Shaping an antibody against a DUF2922 protein

The surface this antibody comes to cover spans strands, helices and connecting loops of a DUF2922 domain-containing protein from Mahella. All structures and binding effects here come from modeling, and none has been tested by experiment.

Target sequence: MENVLELLFENAAGRAFRITLNDPKPDLTPAQIQSAMALVLSNDIFDLEAGPYTISGANIITTDTTPIELA

Starting antibody Fv: VH: EVQLVESGGGLVQPGGSLRLSCAASGFTFSDYSMHWVRQAPGKGLEWVASIIIVLDYESYADSVKGRFTISADTSKNTAYLQMNSLRAEDTAVYYCARALPIKSRRLRQPGVSALDYWGQGTLVTVSS VL: DIQMTQSPSSLSASVGDRVTITCRASQSIDDDLAWYQQKPGKAPKLLIYSASSLQSGVPSRFSGSRSGTDFTLTISSLQPEDFATYYCQQYDSSPYTFGQGTKVEIK

Backbone model:
């Protein structure tokens, strides 16, 4: 089972920017996630074009792979 | 002027703990990722851990996962490496270095750039 | 994990020689390759980033190039201060692995 945290941002024109974080800490709270996303925007650490961006959401994506045994 | 100064190295017994510090100055600390890279005596460089500070996103080499913890304190402009359950093979000079976070094109993950500034290193010796 | 295979492990050269060091990635890393120089008792120093971009303050005799997953550091005319150990590093994905190093010695 694999977990990925997806952070979603968009600009006024609806252009999306996404960041995925592998193996996120299991005890992350929505408040911690929102604070980190706010810092990404306030520090402009990814130098995004066509700004400014705002937070549009966050998701946990869970992937579970069950191997099928073949003869 | 960019400066990174490591401290906290020393002699420790196997199974012991140490905390390394990397004091940063001359740049906006929170804009960067901080890295620990080690070099055993007479050996090459081995990447150990990194933190993308603004995301609090930690990554570790398999050899230290579960034993070492990287952290950053933005109020002190300092990164740390907490090293627990130390083994003889952890004996090395430990360098801290910085890199800009970048958007990875391959996987929509945060990436890092090259390590453009390094500290002087601090020696950790794990021996009975 | 991405393996970085550096060659040669060591070489001997004279001042003025052209020196070529190679690094092969076990999979595609795009241009996310750096070269570092390390002198004995000193921290590594960044020479080349993004496979071919020269770091500020680094002499123009250093250059980098890429062909697929093969990367090359070239020193066009070796100087006395260039005797050192050189490392490549990929920073495409964690863990951000180094090559094993190439020691350049005085002939």
């Amino acid at each position: 089972m694999e977990n990925v945290l997806e952070l979603l941002f968009e600009n006024a024109a609806g252009r999306a920017f996404r960041i995925t974080l592998n193996d996120p800490k299991p005890d992350l709270t929505p408040a911690q996630i929102q604070s980190a996303m706010a810092l990404v925007l306030s520090n402009d650490i990814f130098d995004l074009e066509a700004g400014p961006y705002t937070i549009s959401g966050a998701n946990i994506i869970t992937t579970d792979t069950t191997p099928i045994e073949l003869a | 002027e960019v400066q990174l100064v490591e401290s906290g190295g020393g002699l420790v017994q196997p199974g012991g703990s140490l905390r390394l510090s990397c004091a940063a100055s001359g740049f906006t600390f929170s804009d960067y990722s901080m890295h620990w890279v080690r070099q055993a005596p007479g050996k090459g460089l081995e990447w150990v851990a990194s933190i993308i500070i603004v995301l609090d996103y930690e990554s570790y080499a398999d050899s230290v996962k579960g034993r070492f913890t990287i952290s950053a304190d933005t109020s002190k402009n300092t990164a740390y490496l907490q090293m627990n359950s130390l083994r003889a093979e952890d004996t090395a000079v430990y360098y801290c270095a910085r890199a800009l976070p970048i958007k990875s094109r391959r996987l929509r993950q945060p990436g890092v750039s090259a390590l453009d500034y390094w500290g002087q290193g601090t020696l950790v010796t794990v021996s009975s | 994990d991405i393996q970085m295979t550096q060659s040669p492990s060591s070489l001997s050269a004279s001042v003025g020689d052209r020196v070529t060091i190679t690094c092969r990635a076990s999979q595609s890393i795009d241009d996310d390759l750096a070269w570092y120089q390390q002198k004995p008792g000193k921290a590594p120093k960044l020479l080349i980033y993004s496979a071919s971009s020269l770091q500020s303050g680094v002499p123009s005799r250093f250059s980098g190039s890429r062909s697929g997953t093969d990367f090359t550091l070239t020193i066009s005319s070796l100087q006395p201060e260039d005797f050192a150990t050189y490392y490549c590093q990929q920073y495409d994905s964690s863990p951000y692995t180094f090559g094993q190093g190439t020691k350049v010695e005085i002939k």

Numbering is sequential along each chain. Antibody residues carry their chain name, heavy or light, and all others belong to the target.

Heavy P110 lies in CDR-H3, its contacts unknown because the starting antibody cannot be placed reliably. How does binding shift, if at all, with heavy P110L? Predicted binding shifts sharply upward, and this variant becomes the working design. The leucine rests against target I19, L21 and F46 and forms a backbone-to-backbone hydrogen bond with T20. It probably helps by supplying both a hydrophobic side chain and the backbone NH that proline lacks.

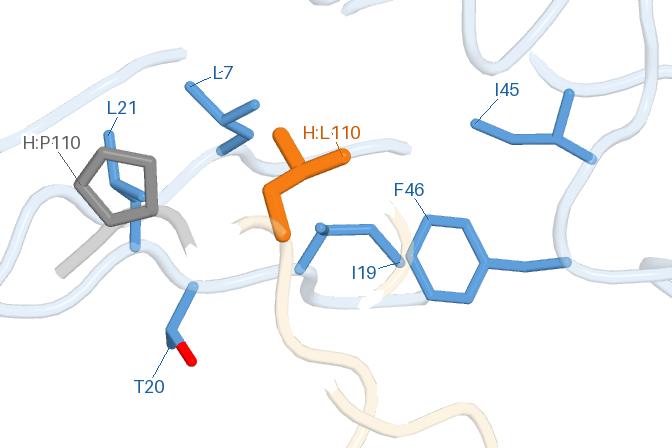
Heavy P110L near target I19, T20, L21 and F46, with the old binder laid onto the new pose, the old side chain gray, the new orange and the target blue. Only one of the repeated predictions is pictured each time, with dashes for its possible hydrogen bonds; the text counts only contacts that most of the models share.

In CDR-H2, heavy L55 touches target L28, Q32 and A36, while heavy Y57 meets P24 and K25 and hydrogen-bonds to the D23 backbone. How would heavy L55Y+Y57F change the interaction? It is predicted to weaken greatly, leaving no reliable pose. Crowding by the new tyrosine or loss of the old one's hydroxyl could be responsible.

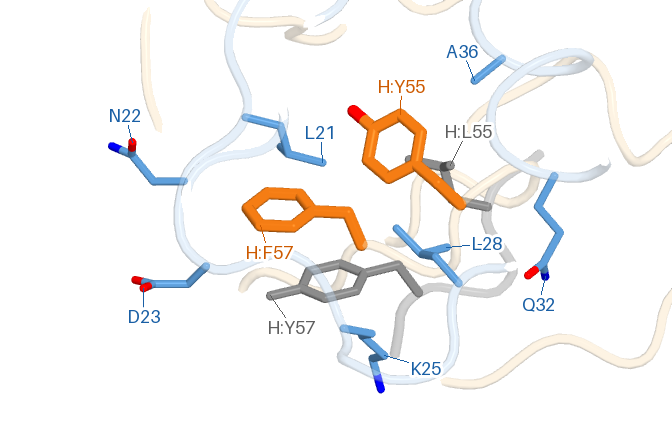
Heavy L55Y+Y57F near target D23, K25, L28, Q32 and A36.

Heavy R108 lies against target F17 and I19 and pairs its backbone with T20. How does heavy R108L compare with the working design? It is modeled to bind about equally and is not kept. Leucine touches I19 and F46 and preserves the backbone bond, which may matter more here than charge.

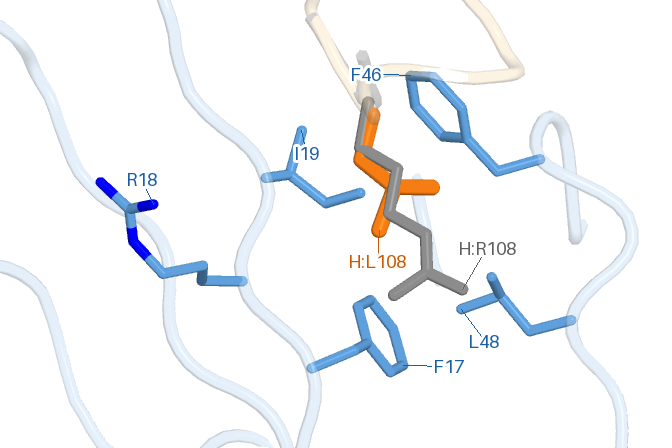
Heavy R108L beside target F17, I19 and F46.

Heavy D31, in CDR-H1, touches target L39 and hydrogen-bonds to N43, while heavy S104 grazes F46. What does heavy D31Y+S104A do to affinity? It lowers the predicted affinity. Tyrosine keeps L39 but loses the hydrogen bond, and alanine makes no lasting contact. Either loss could contribute.

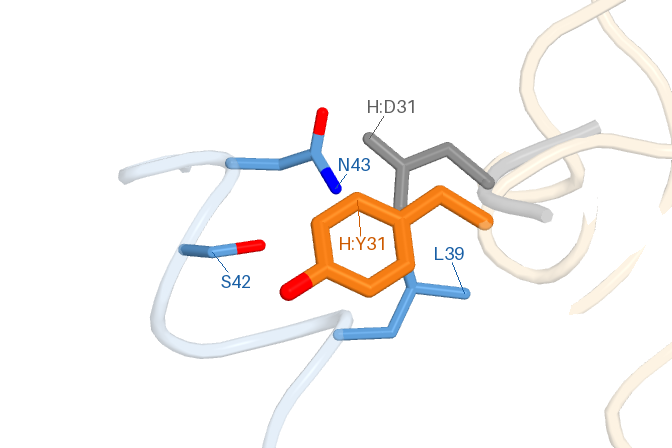
Heavy D31Y beside target L39, S42 and N43.

Heavy V54 sits against target S35, A36 and L39, and heavy R105 hydrogen-bonds to the I45 backbone. How would binding shift with heavy V54R+R105F? It is expected to weaken. The new arginine keeps valine's neighbors and adds hydrogen bonds to S35, while phenylalanine meets F17, I45 and F46. These gains may not repay the lost I45 bond or the cost of pressing a charge against the helix.

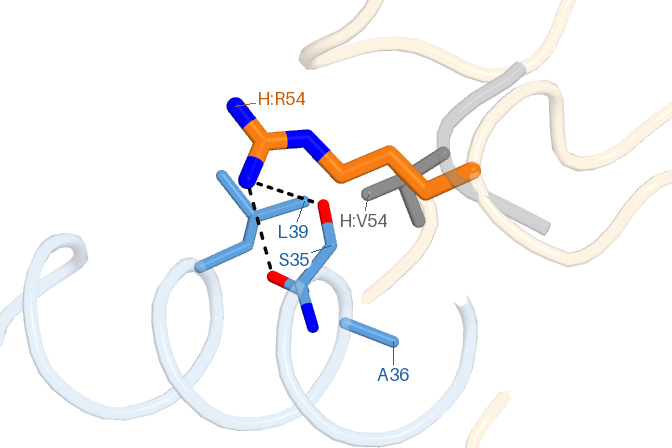
Heavy V54R beside target S35, A36 and L39.

Heavy L55 rests among target L28, Q32 and A36, and heavy R108 beside F17 and I19. Does binding shift with heavy L55R+R108Q? It shifts steeply downward in the model, and no dependable pose remains. Since heavy position 108 tolerates leucine, a long, charged side chain at heavy 55 is the likelier cause, though it is not tested alone.

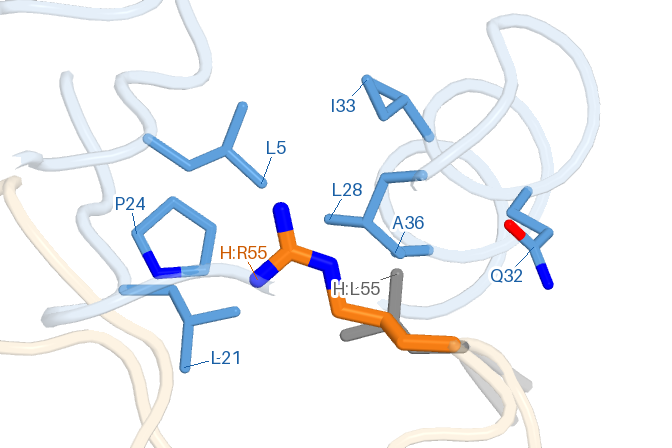
Heavy L55R near target L5, L28, I33 and A36, with the variant laid onto the earlier design's pose.

Heavy I102 contacts target I45 and F46, and heavy R108 contacts F17 and I19. How would heavy I102G+R108M change the interaction? The model has it strengthening, and both substitutions enter the working design. Glycine only brushes I45, while methionine keeps F17 and the T20 bond. Heavy K103 gains contact with F46 and heavy Q109 with T20, although heavy L110 leaves L21. The loop may settle more comfortably, but neither substitution can take sole credit.

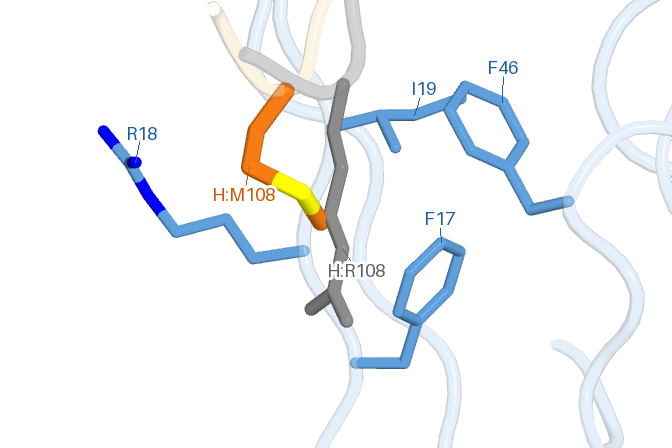
Heavy R108M beside target F17, R18 and I19.

Heavy P101 touches target L39, and heavy R105 now hydrogen-bonds to the F46 backbone. How does heavy P101Y+R105Y bind compared with the working design? It is predicted to bind more weakly. The first tyrosine still meets L39, and the second bonds to the I45 backbone, so the contacts do not clearly explain the decline.

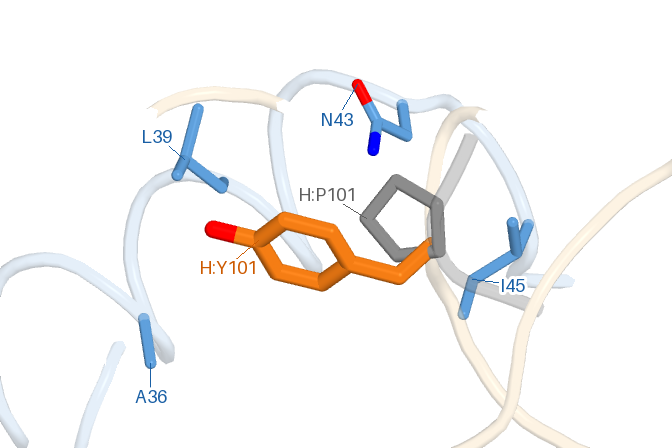
Heavy P101Y near target L39, N43 and I45.

Heavy D31 touches target L39, while heavy L110 meets I19 and pairs with the T20 backbone. What does heavy D31E+L110P do to affinity? Computed affinity falls sharply, and the antibody again cannot be placed reliably. This mirrors the first variant and points to proline disrupting the backbone pairing, though the glutamate may contribute.

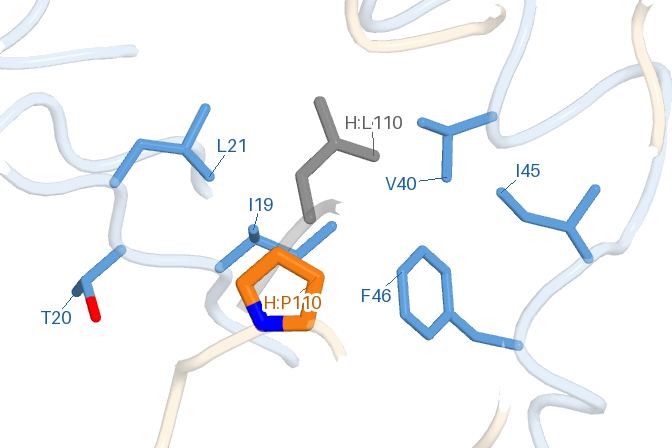
Heavy L110P near target I19, T20, L21 and F46.

Heavy Y57 now lies along target L21, N22 and P24 and bonds to the N22 backbone, while heavy R105 bonds to that of F46. How would binding shift with heavy Y57T+R105F? It would likely weaken, by the model's estimate. Threonine reaches only L21, phenylalanine skims I45, and heavy D56 loses its salt bridge to K25. Losing that bridge and both hydrogen bonds plausibly explains the drop.

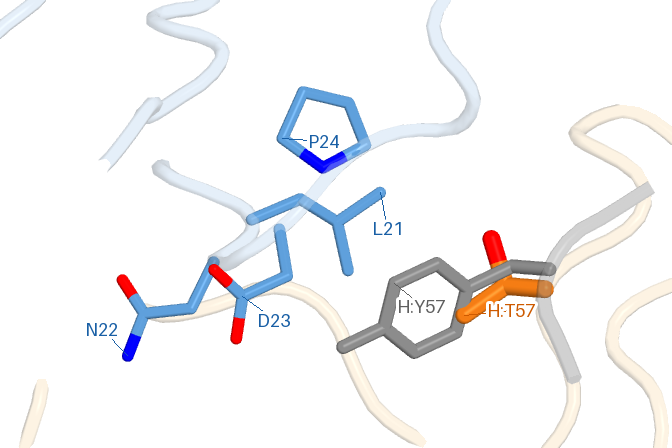
Heavy Y57T beside target L21, N22 and P24.

Heavy K103 touches target I45 and F46 and bonds to the I45 backbone, whereas heavy S113 has no consistent partner. How does binding shift, if at all, with heavy K103Y+S113Q? Predicted binding shifts upward, and both substitutions join the working design. Tyrosine covers F17, I19 and F46, glutamine reaches I45, and heavy L110 regains L21. Fuller coverage of this hydrophobic patch probably underlies the pair's gain.

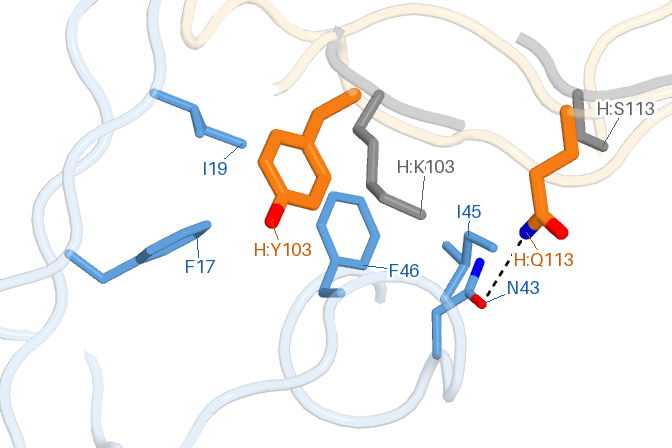
Heavy K103Y+S113Q near target F17, I19, I45 and F46.

Heavy L55 now nestles among target L5, L28, I33 and A36, and heavy Q113 touches I45. How would heavy L55V+Q113I change the interaction? Little change is predicted, and the working design stays. Valine retains only L28, isoleucine meets N43 and D44, and the heavy D56 salt bridge is lost. New contacts, including heavy Y103 with V40, may compensate.

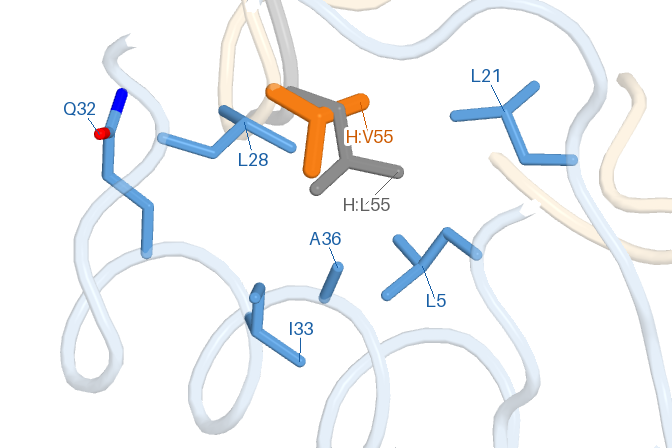
Heavy L55V among target L5, L28, I33 and A36.

Heavy D31 leans on target L39, and heavy Q113 on I45. How does heavy D31V+Q113L compare with the working design? It is expected to bind about as well and is set aside. Valine keeps L39 and leucine just grazes N43 and D44, suggesting that glutamine's I45 contact is dispensable.

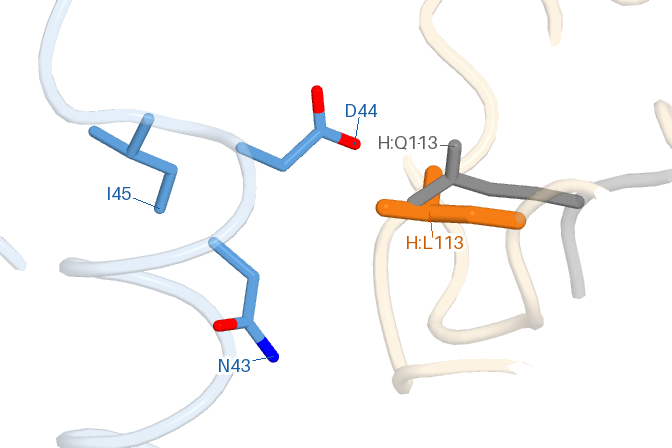
Heavy Q113L near target N43, D44 and I45.

Heavy P101 now lightly touches target L39, N43, I45 and F46. What does heavy P101I do to affinity? It leaves predicted affinity about unchanged and is not adopted. Isoleucine presses against L39 and its backbone bonds to N43, but heavy Q113 leaves I45, so small gains and losses may cancel.

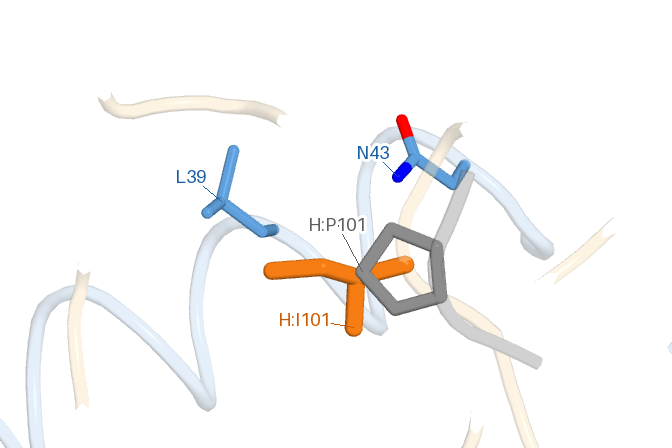
Heavy P101I beside target L39 and N43.

Heavy Y57 touches target L21 and P24 and bonds to the N22 backbone, while heavy Y103 covers F17, I19 and F46. How would binding shift with heavy Y57H+Y103L? The model suggests hardly any shift, and the working design stands. Histidine preserves L21 and the N22 bond, which may be enough. Leucine retains only I19, and the contacts do not explain why that costs so little.

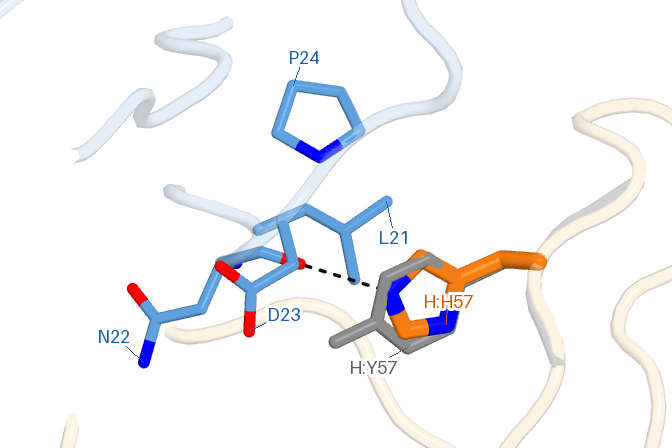
Heavy Y57H beside target L21, N22 and P24.

Heavy Y103 rests on target F17, I19 and F46, and heavy L110 meets L21 and F46 while pairing with T20. Does binding shift with heavy Y103M+L110Y? Modeled binding stays about level, and the pair is not kept. Methionine covers the same patch. The new tyrosine keeps the T20 bond, touches L7, I19, L21, A36 and V40, and bonds to the A36 backbone. Contacts lost by heavy Y57 and heavy Q113 may offset these additions.

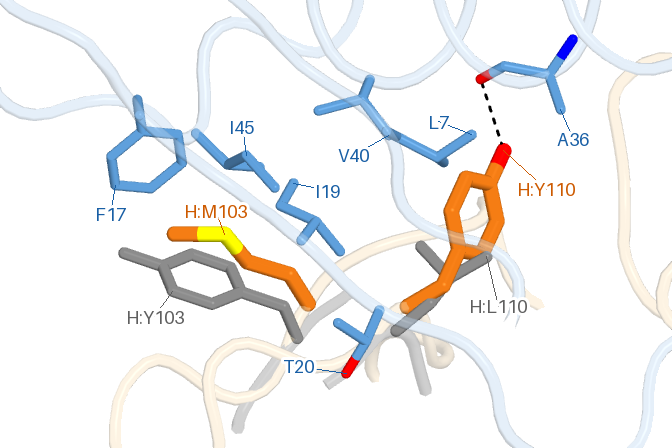
Heavy Y103M+L110Y near target L7, F17, I19, T20, A36 and V40.

The best design overall carries heavy I102G+K103Y+R108M+L110's parent change P110L, together with heavy S113Q, all in CDR-H3. It is predicted to bind far better than the start, with a confidently modeled interface.

Final sequence: VH: EVQLVESGGGLVQPGGSLRLSCAASGFTFSDYSMHWVRQAPGKGLEWVASIIIVLDYESYADSVKGRFTISADTSKNTAYLQMNSLRAEDTAVYYCARALPGYSRRLMQLGVQALDYWGQGTLVTVSS VL: DIQMTQSPSSLSASVGDRVTITCRASQSIDDDLAWYQQKPGKAPKLLIYSASSLQSGVPSRFSGSRSGTDFTLTISSLQPEDFATYYCQQYDSSPYTFGQGTKVEIK

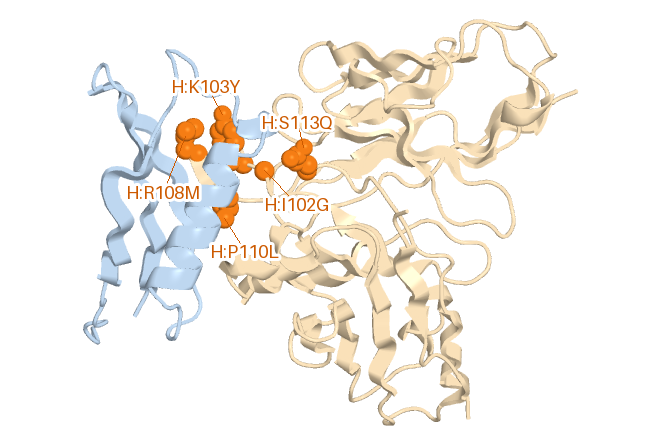
The final complex, with the target pale blue, the binder pale orange and side chains that differ from the start as orange spheres.

The predictions favor a CDR-H3 that pairs its backbone with target T20 through heavy 108 and 110 and covers F17, I19, L21 and F46 with hydrophobic side chains. Leucine or tyrosine suits heavy 110, methionine suits heavy 108 alongside glycine at heavy 102, and tyrosine, methionine or leucine serves at heavy 103. In CDR-H2, they favor valine at heavy 54, leucine or valine at heavy 55, and a hydrogen-bonding ring at heavy 57. Salt bridges from heavy D56 and heavy E58 to K25, and from heavy R105 to D47, complete the interface, while heavy 113 is permissive.

The clearest thing to avoid is proline at heavy 110. On the weaker evidence of paired substitutions, the predictions also disfavor tyrosine or arginine at heavy 55, arginine at heavy 54, threonine at heavy 57, and aromatic residues at heavy 31, 101 and 105.